Antibody Fv variants against a Rieske Fe-S protein

The target is a Rieske Fe-S protein from Flavobacteriales, or possibly one domain of it: MDRKEFIKSCGYACLGVTILAPIFNSCVSTKSINVLIEGENLIIPKSDFIRDEKWLKYLLVNNVQLKYPIYVFRESEQNFTALYLQCTHQGNELNAYGEKLVCSAHGSEFDNQGNVTNGPAKKPLRSFPVRTDHQNIFISLKKS

The starting antibody Fv is: VH: QVQLQESGPGLVKPSETLSLTCTVSGFSDTIPVWHWVRQAPGKGLEWLGVIYGTTLTFYNTPFTSRLTISVDTSKNQFSLKLSSVTAADTAVYYCARFPTSDKAHWGQGTLVTVSS VL: EIVLTQSPDFQSVTPKEKVTITCRASQSINKNLHWYQQKPDQSPKLLIKHASTLASGIPSRFSGSGSGTDFTLTINSLEAEDAATYYCQQTYGNVRTFGQGTKLEIK

Here is the predicted structure of the unmutated complex.
């Protein structure tokens, strides 16, 4: 089984909840979506942050043009953070555990703003400019 | 405990705008999701729309051109405006929260009659 | 739009009998289906949430089952106070919908 597939699937974690009691009552699904690109922007409907009448804290975003997922964290209805899930140590894909981002290869850890909280990584994650309107989140794929 | 209370005029003239307010009391740690539902006399429940937080709205298809749901966070209120009303808009109007891991909450409902 | 179709529209029932009301969704809604009871001049009252979870304070004679497209509300040993209109509701889509209602009367 692919570690990426295993870690990305909250459904897999929920299926394994028979072993992990703390997940049983508040299974936090990591939602992963494929999104449209328009021009140089990824476009995410804000409604994708809604599950079961509640606002999710984050999403993982994929597109065939991206080698790594983008972690999109909701600070508020109008403010979102977008982080490339490429570890700055040796380029392994990161896994999201709520508001913490973890590299399984060497144990680097990052917070939800992309700052290093545990080495061996030393540089923050690549971030993307984000803007919103009432309905959508626009992530610029331009390097800044 | 969360409580919802509808308020507004009980009589609205045709072609005018129906305007209702839902006052929310009780404490919440989450960004609220608030709904409006109506029920015409002798008819079933009809979902009108939802607001997620303060700006993200979805409306039932027949109402997309006439319905506005908005929030006043300073007063813990959310509002319904339905423009260009006719007699077909006569109904009991409810504000509500739908089931999540928490309970559902409904206001008592308020009858709005559209009549000359 | 996700259409919910209830069956039957109306049923006249004898006390203590088992009553079954069905709700069929036009597409899969997983378990995002809820059941309400409404008596005349009252707000809807939640009976069952998420297809099968009994709401707080609801008698155990009420139960719900189903997933996907086919859902059932069961009243096991009907009481006179259960005469009411029953609605299913889905919260899966951005546009929420209700079933058309099932009116239960006591013979």
């Amino acid at each position: 089984m692919d570690r990426k597939e295993f870690i990305k699937s909250c459904g897999y974690a929920c299926l394994g909840v028979t072993i992990l009691a703390p997940i049983f009552n508040s299974c936090v699904s990591t939602k992963s979506i494929n999104v449209l690109i328009e021009g140089e922007n990824l476009i995410i409907p804000k409604s994708d942050f809604i599950r079961d009448e509640k606002w999710l804290k984050y999403l993982l975003v994929n597109n065939v043009q991206l080698k790594y997922p983008i972690y999109v964290f909701r600070e508020s209805e109008q403010n979102f953070t977008a982080l490339y899930l490429q570890c700055t140590h040796q380029g392994n894909e990161l896994n999201a555990y709520g508001e913490k981002l973890v590299c399984s290869a060497h144990g680097s850890e990052f917070d939800n703003q992309g700052n290093v909280t545990n080495g061996p990584a030393k540089k923050p994650l690549r971030s993307f400019p984000v803007r919103t309107d009432h309905q959508n989140i626009f992530i610029s794929l331009k390097k800044s | 405990q969360v409580q919802l209370q509808e308020s507004g005029p009980g009589l609205v003239k045709p072609s005018e705008t129906l305007s209702l307010t839902c006052t929310v009391s009780g404490f919440s740690d989450t960004i609220p999701v608030w709904h409006w539902v109506r029920q015409a006399p002798g008819k079933g429940l009809e979902w009108l729309g939802v607001i997620y937080g303060t700006t993200l709205t979805f409306y039932n298809t027949p109402f997309t051109s006439r319905l506005t749901i908005s929030v006043d966070t300073s007063k813990n209120q959310f509002s319904l405006k339905l423009s260009s009303v006719t007699a077909a808009d006569t109904a009991v109007y409810y504000c509500a929260r739908f089931p999540t891991s928490d309970k559902a909450h409904w206001g008592q409902g308020t009858l709005v009659t559209v009549s000359s | 739009e996700i259409v919910l179709t209830q069956s039957p529209d109306f049923q006249s029932v004898t006390p203590k009998e088992k009553v079954t009301i069905t709700c069929r969704a036009s597409q899969s809604i997983n378990k995002n289906l809820h059941w309400y009871q409404q008596k005349p001049d009252q707000s809807p009252k939640l009976l069952i949430k998420h297809a099968s979870t009994l709401a707080s304070g609801i008698p155990s004679r009420f139960s719900g089952s189903g997933s996907g497209t086919d859902f059932t509300l069961t009243i096991n040993s009907l009481e006179a106070e259960d005469a009411a209109t029953y609605y299913c509701q889905q919260t899966y889509g951005n546009v929420r919908t209700f079933g058309q209602g099932t009116k239960l009367e006591i013979k």

All structures and binding effects described here are computed predictions, not measurements.

The first candidate carries H:F98->Y in CDR-H3, and its predicted effect is neutral. (H: and L: mark the heavy and light chains, each numbered sequentially; target residues have no prefix.) Either ring rests against E53, and the added hydroxyl finds no partner on the target. Nearby, H:T100 and H:S101 lose their contacts with K54. The starting Fv remains the parent sequence, the best so far and the basis for comparison.

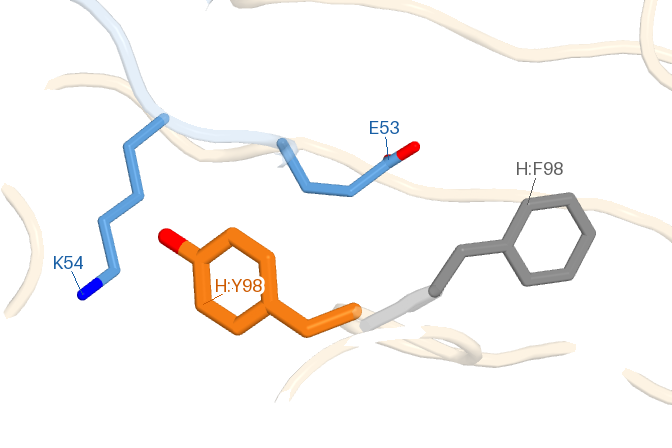
H:F98->Y beside E53 and K54, with the old binder laid onto the new pose; the old side chain is gray, the new one orange and target residues blue. The close-ups each come from a single predicted structure, whose polar contacts are dashed; the description keeps to bonds found in a majority of the models.

H:G53->L, in CDR-H2, is predicted to diminish binding sharply. The glycine only grazes W55 and E77, and with leucine the Fv cannot be placed reliably. The loop may need glycine's flexibility or lack room for a side chain.

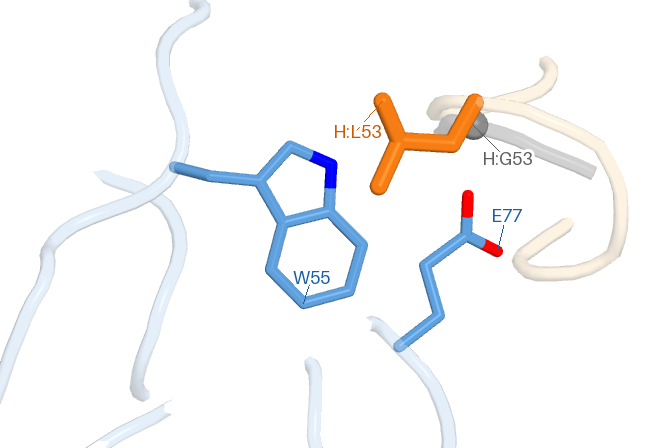
H:G53->L laid onto the parent pose, with W55 and E77.

With H:Y52->R, one position earlier, the modelled interface deteriorates severely. Tyrosine lies against I50 and W55, whereas the arginine candidate has no dependable binding mode. A charged group is probably a poor match for this hydrophobic patch.

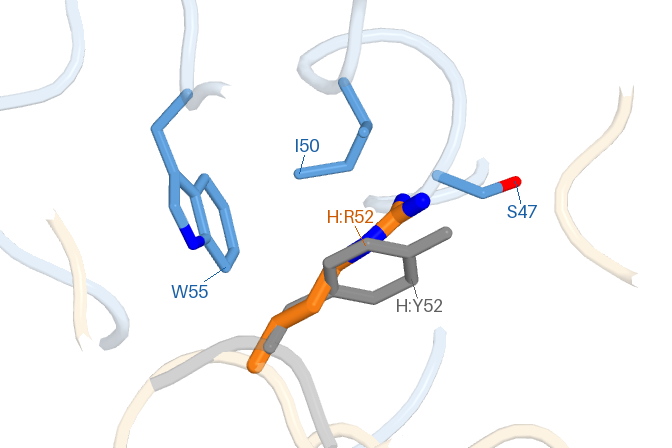
H:Y52->R overlaid on the parent pose, with S47, I50 and W55.

For H:T54->K, also in CDR-H2, the predicted effect is negative. Threonine makes both backbone and side-chain hydrogen bonds to E77. Lysine could in principle pair with that acid, but no convincing complex emerges, suggesting that the short hydroxyl matters more than an opposite charge.

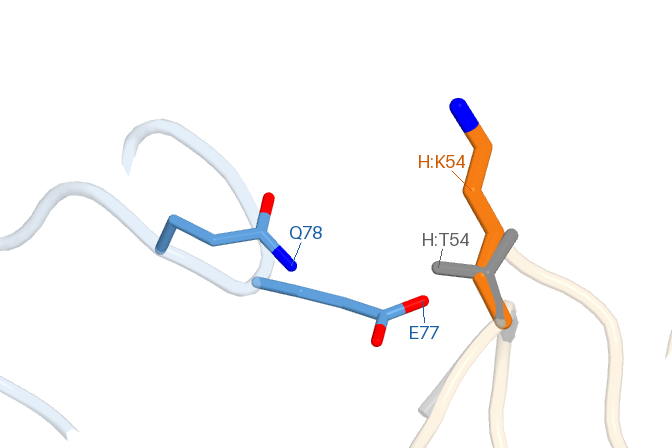
H:T54->K near E77 and Q78.

In CDR-L3, L:N94->Y has a strongly negative predicted effect. Asparagine just brushes S47, and the tyrosine candidate's position on the target is uncertain. The ring may be too bulky, although so light an original contact does not explain the size of the loss.

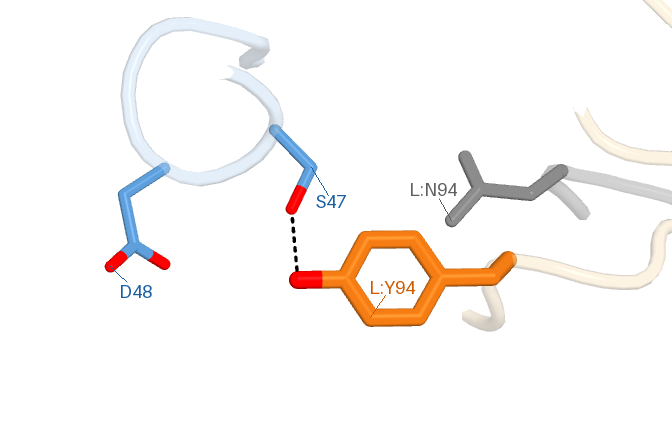
L:N94->Y near S47 and D48.

The pair H:T55->E/L:N94->G is predicted to diminish binding greatly. In CDR-H2, H:T55 makes a backbone hydrogen bond to E77 and leans on H134, so glutamate could bring two negative charges together. Glycine, meanwhile, could loosen CDR-L3. There is no reliable structure, and this candidate cannot separate the two effects.

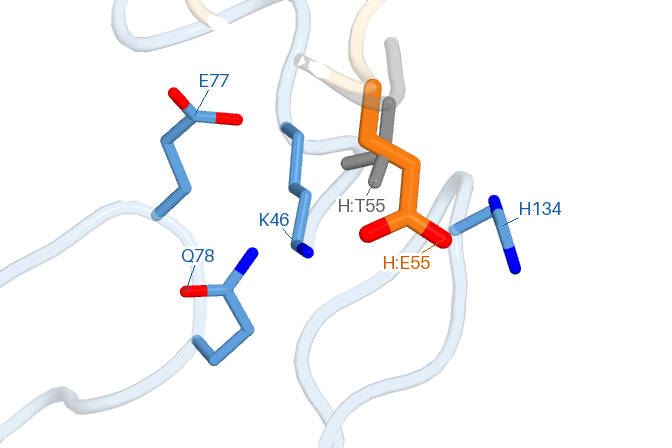
H:T55->E laid onto the parent pose, with K46, E77, Q78 and H134.

With H:T55->W/H:T100->Y, the modelled interface again deteriorates badly. Large aromatics replace two small threonines, one beside E77 and H134, the other in CDR-H3 against E53 and K54. Crowding at either site might be why no trustworthy pose results. The parent sequence is still the starting Fv.

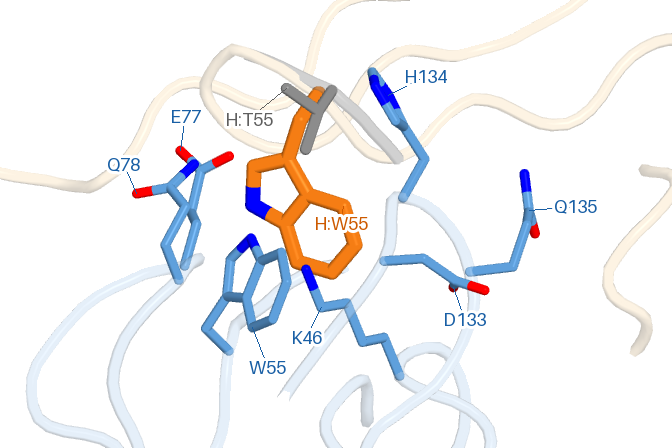
H:T55->W overlaid on the parent pose, among residues including K46, W55, E77 and H134.

H:V33->I, in CDR-H1, is predicted to boost binding greatly. Valine touches only E53, while isoleucine, one carbon larger, also reaches I50, K54 and W55. H:T54 additionally settles against E77. The extra carbon appears to fill a gap beside the hydrophobic patch while preserving valine's branched shape. This candidate becomes the parent sequence.

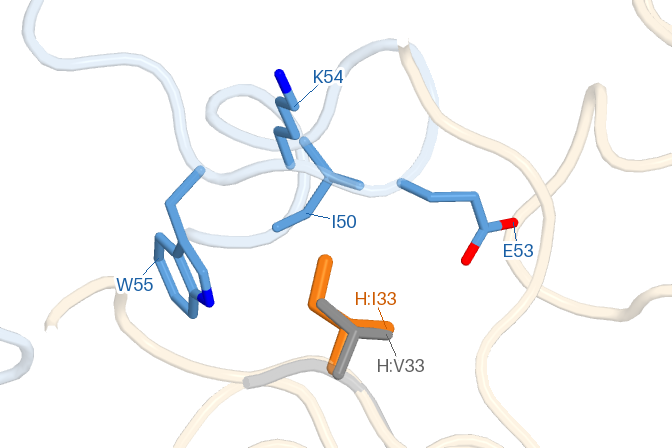
H:V33->I with I50, E53, K54 and W55.

On this background, the predicted effect of H:T54->R is negative. Arginine keeps the backbone hydrogen bond and the packing with E77, but gives up the side-chain hydrogen bond and forms no salt bridge. As with lysine, a long basic side chain seems a poor substitute for a well-placed hydroxyl.

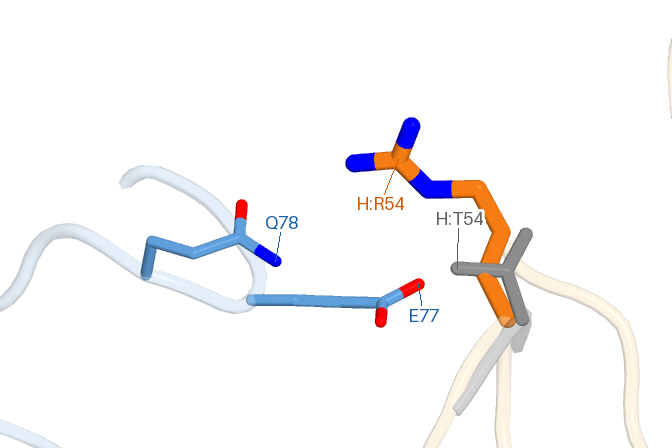
H:T54->R near E77 and Q78, with the old binder laid onto the new pose.

The modelled interface deteriorates with H:I33->E. The packing against I50, E53, K54 and W55 disappears, and the Fv adopts a different pose, in which glutamate forms a salt bridge with the target's K100 but lies near the like-charged E109. The original site, partly hydrophobic and already holding the acidic E53, probably disfavors a carboxylate. Isoleucine stays.

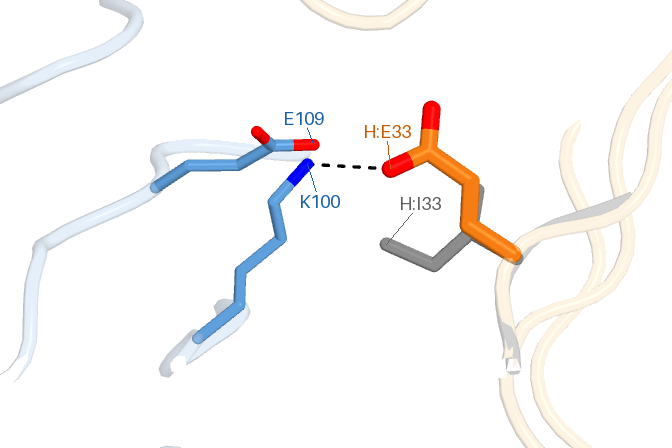
H:I33->E with target residues K100 and E109, the old binder laid onto the new pose.

For H:I31->L, in CDR-H1, the predicted effect is positive. Both isomers contact W55, R74 and E77, but leucine adds a backbone hydrogen bond to W55. H:T55 gains hydrogen bonds to E77, while H:T54 loses its packing there. Moving the branch point away from the backbone may let the loop sit more favorably. Leucine joins H:I33 in the parent sequence.

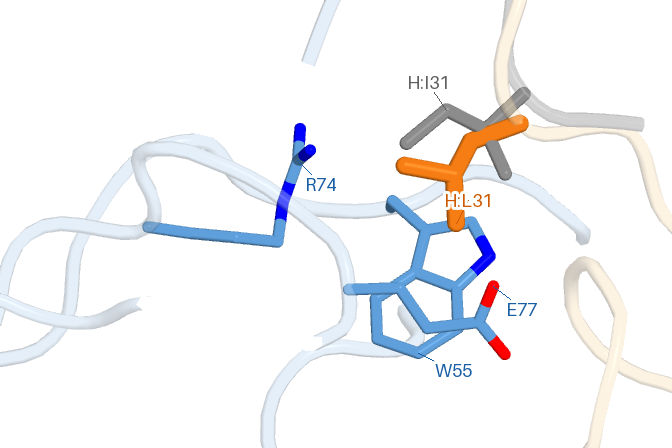
H:I31->L with W55, R74 and E77.

Together, H:Y52->R/H:S101->R are predicted to diminish binding steeply. The tyrosine that covers I50 and W55 is removed, as is a CDR-H3 serine that only skims K54, and the complex can no longer be modelled with confidence. The earlier result for H:Y52->R suggests that it could suffice for the loss; the contribution of H:S101->R is unknown.

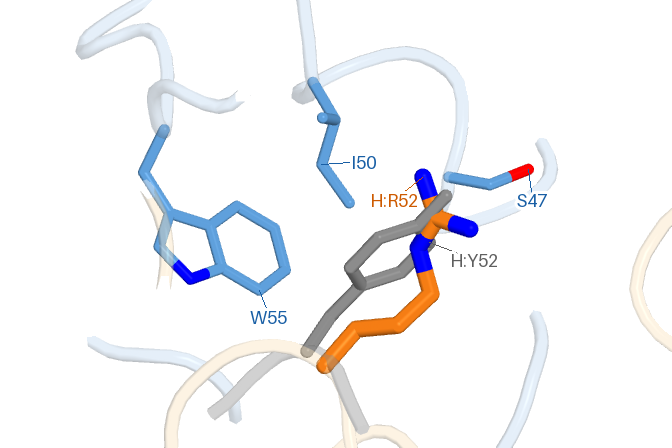
H:Y52->R near S47, I50 and W55.

H:L31->D/H:Y52->A leaves predicted binding about the same. Aspartate retains the backbone hydrogen bond and packing with W55 and adds a salt bridge to R74, though it sits near the acidic E77. Alanine still touches W55 but no longer reaches I50, and H:L56 gains contact with W55. Gains and losses may cancel, but neither mutation is tested alone. The tyrosine ring is dispensable in at least this setting, and the parent sequence is retained.

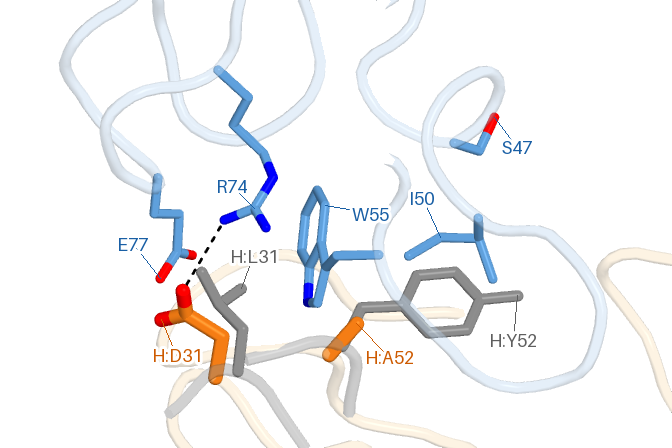
H:L31->D/H:Y52->A with S47, I50, W55, R74 and E77.

With H:T55->E alone, the modelled interface deteriorates sharply. Glutamate keeps contact with H134, forms a salt bridge with K46 and hydrogen-bonds to Q78, but it replaces threonine's hydrogen bonds to E77 with a nearby like charge. The pose shifts: H:L31 gains contacts with I50, E53 and K54 but loses E77 and its backbone bond to W55, and H:I33 parts from I50. Repulsion from E77 and the displacement of CDR-H1 plausibly outweigh the new interactions.

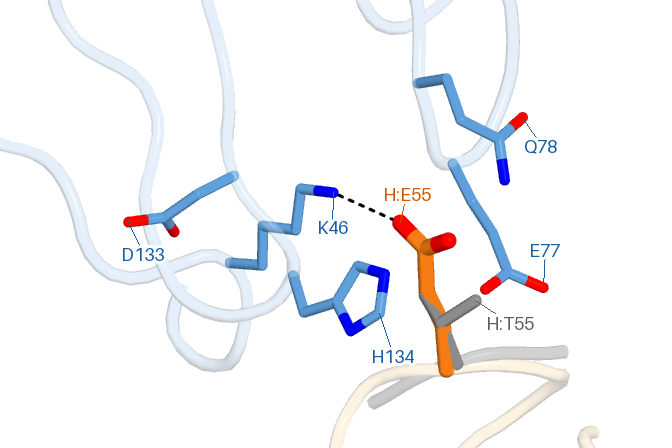
H:T55->E among K46, E77, Q78, D133 and H134.

With H:T30->D/H:T55->N, the modelled interface improves. In CDR-H1, H:T30 has no consistent target contact, whereas aspartate forms a salt bridge with R74. Asparagine stays against H134 but lacks threonine's hydrogen bonds to E77. Elsewhere, H:Y52 gains packing with S47 and H:T54 with E77, while H:L31 loses its backbone bond to W55. The salt bridge is a plausible source of the gain, but neither mutation is isolated. Both enter the parent sequence.

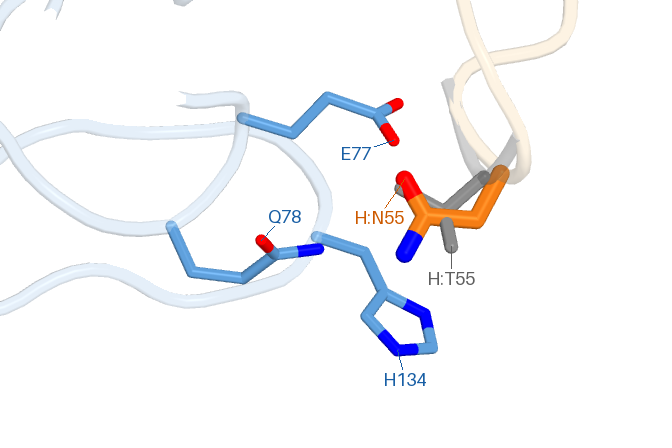
H:T55->N near E77, Q78 and H134.

The predicted effect of H:N55->S is neutral. Serine keeps the H134 contact and restores backbone and side-chain hydrogen bonds to E77, while H:T54 loses its packing on that residue. These small, uncharged polar side chains seem roughly interchangeable here, and asparagine is kept.

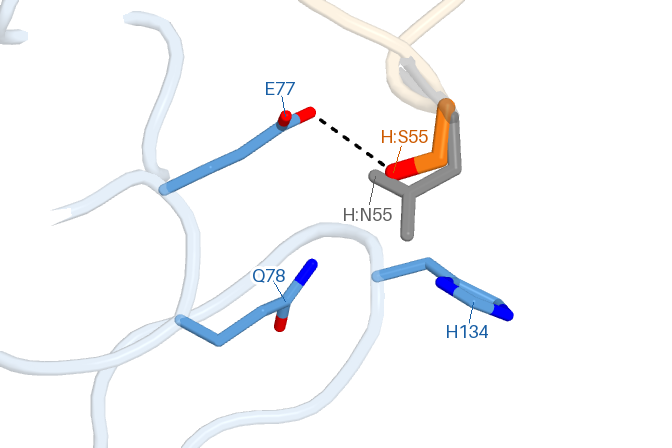
H:N55->S near E77, Q78 and H134.

The best candidate overall carries H:T30->D/H:I31->L/H:V33->I/H:T55->N. Its interface is modelled with confidence, and it is predicted to bind far better than the starting Fv.

Its sequence is: VH: QVQLQESGPGLVKPSETLSLTCTVSGFSDDLPIWHWVRQAPGKGLEWLGVIYGTNLTFYNTPFTSRLTISVDTSKNQFSLKLSSVTAADTAVYYCARFPTSDKAHWGQGTLVTVSS VL: EIVLTQSPDFQSVTPKEKVTITCRASQSINKNLHWYQQKPDQSPKLLIKHASTLASGIPSRFSGSGSGTDFTLTINSLEAEDAATYYCQQTYGNVRTFGQGTKLEIK

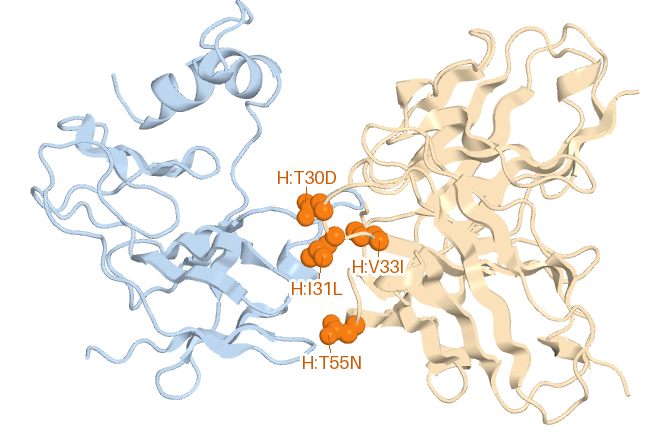
The whole final complex, with the target pale blue, the binder pale orange and side chains that differ from the start shown as orange spheres.

Against this target, the predictions favor an interface carried mainly by CDR-H1 and CDR-H2, with closely fitted hydrophobic side chains around I50 and W55. H:I33 gives the clearest gain, H:L31 adds to it, and H:Y52 covers the same patch. Around this core they favor short polar residues: H:T54 to hydrogen-bond with E77, a small uncharged residue such as H:N55 or H:S55 beside H134, and H:D30 facing R74, although that aspartate is assessed only alongside a change at heavy-chain position 55. The final model also surrounds E53 with a hydrogen bond from H:H35, a salt bridge from L:R96 and packing from H:F98 and H:T100, while H:L56, H:F58 and L:N94 meet S47.

In the heavy chain, the predictions disfavor glutamate at positions 33 and 55, arginine at 52, leucine in place of glycine at 53, and long basic side chains at 54. In the light chain, they disfavor tyrosine at 94. An opposite charge nearby is not reason enough to add a charged residue, since even a new salt bridge can accompany weaker predicted binding when the fit around W55 and E77 is disturbed.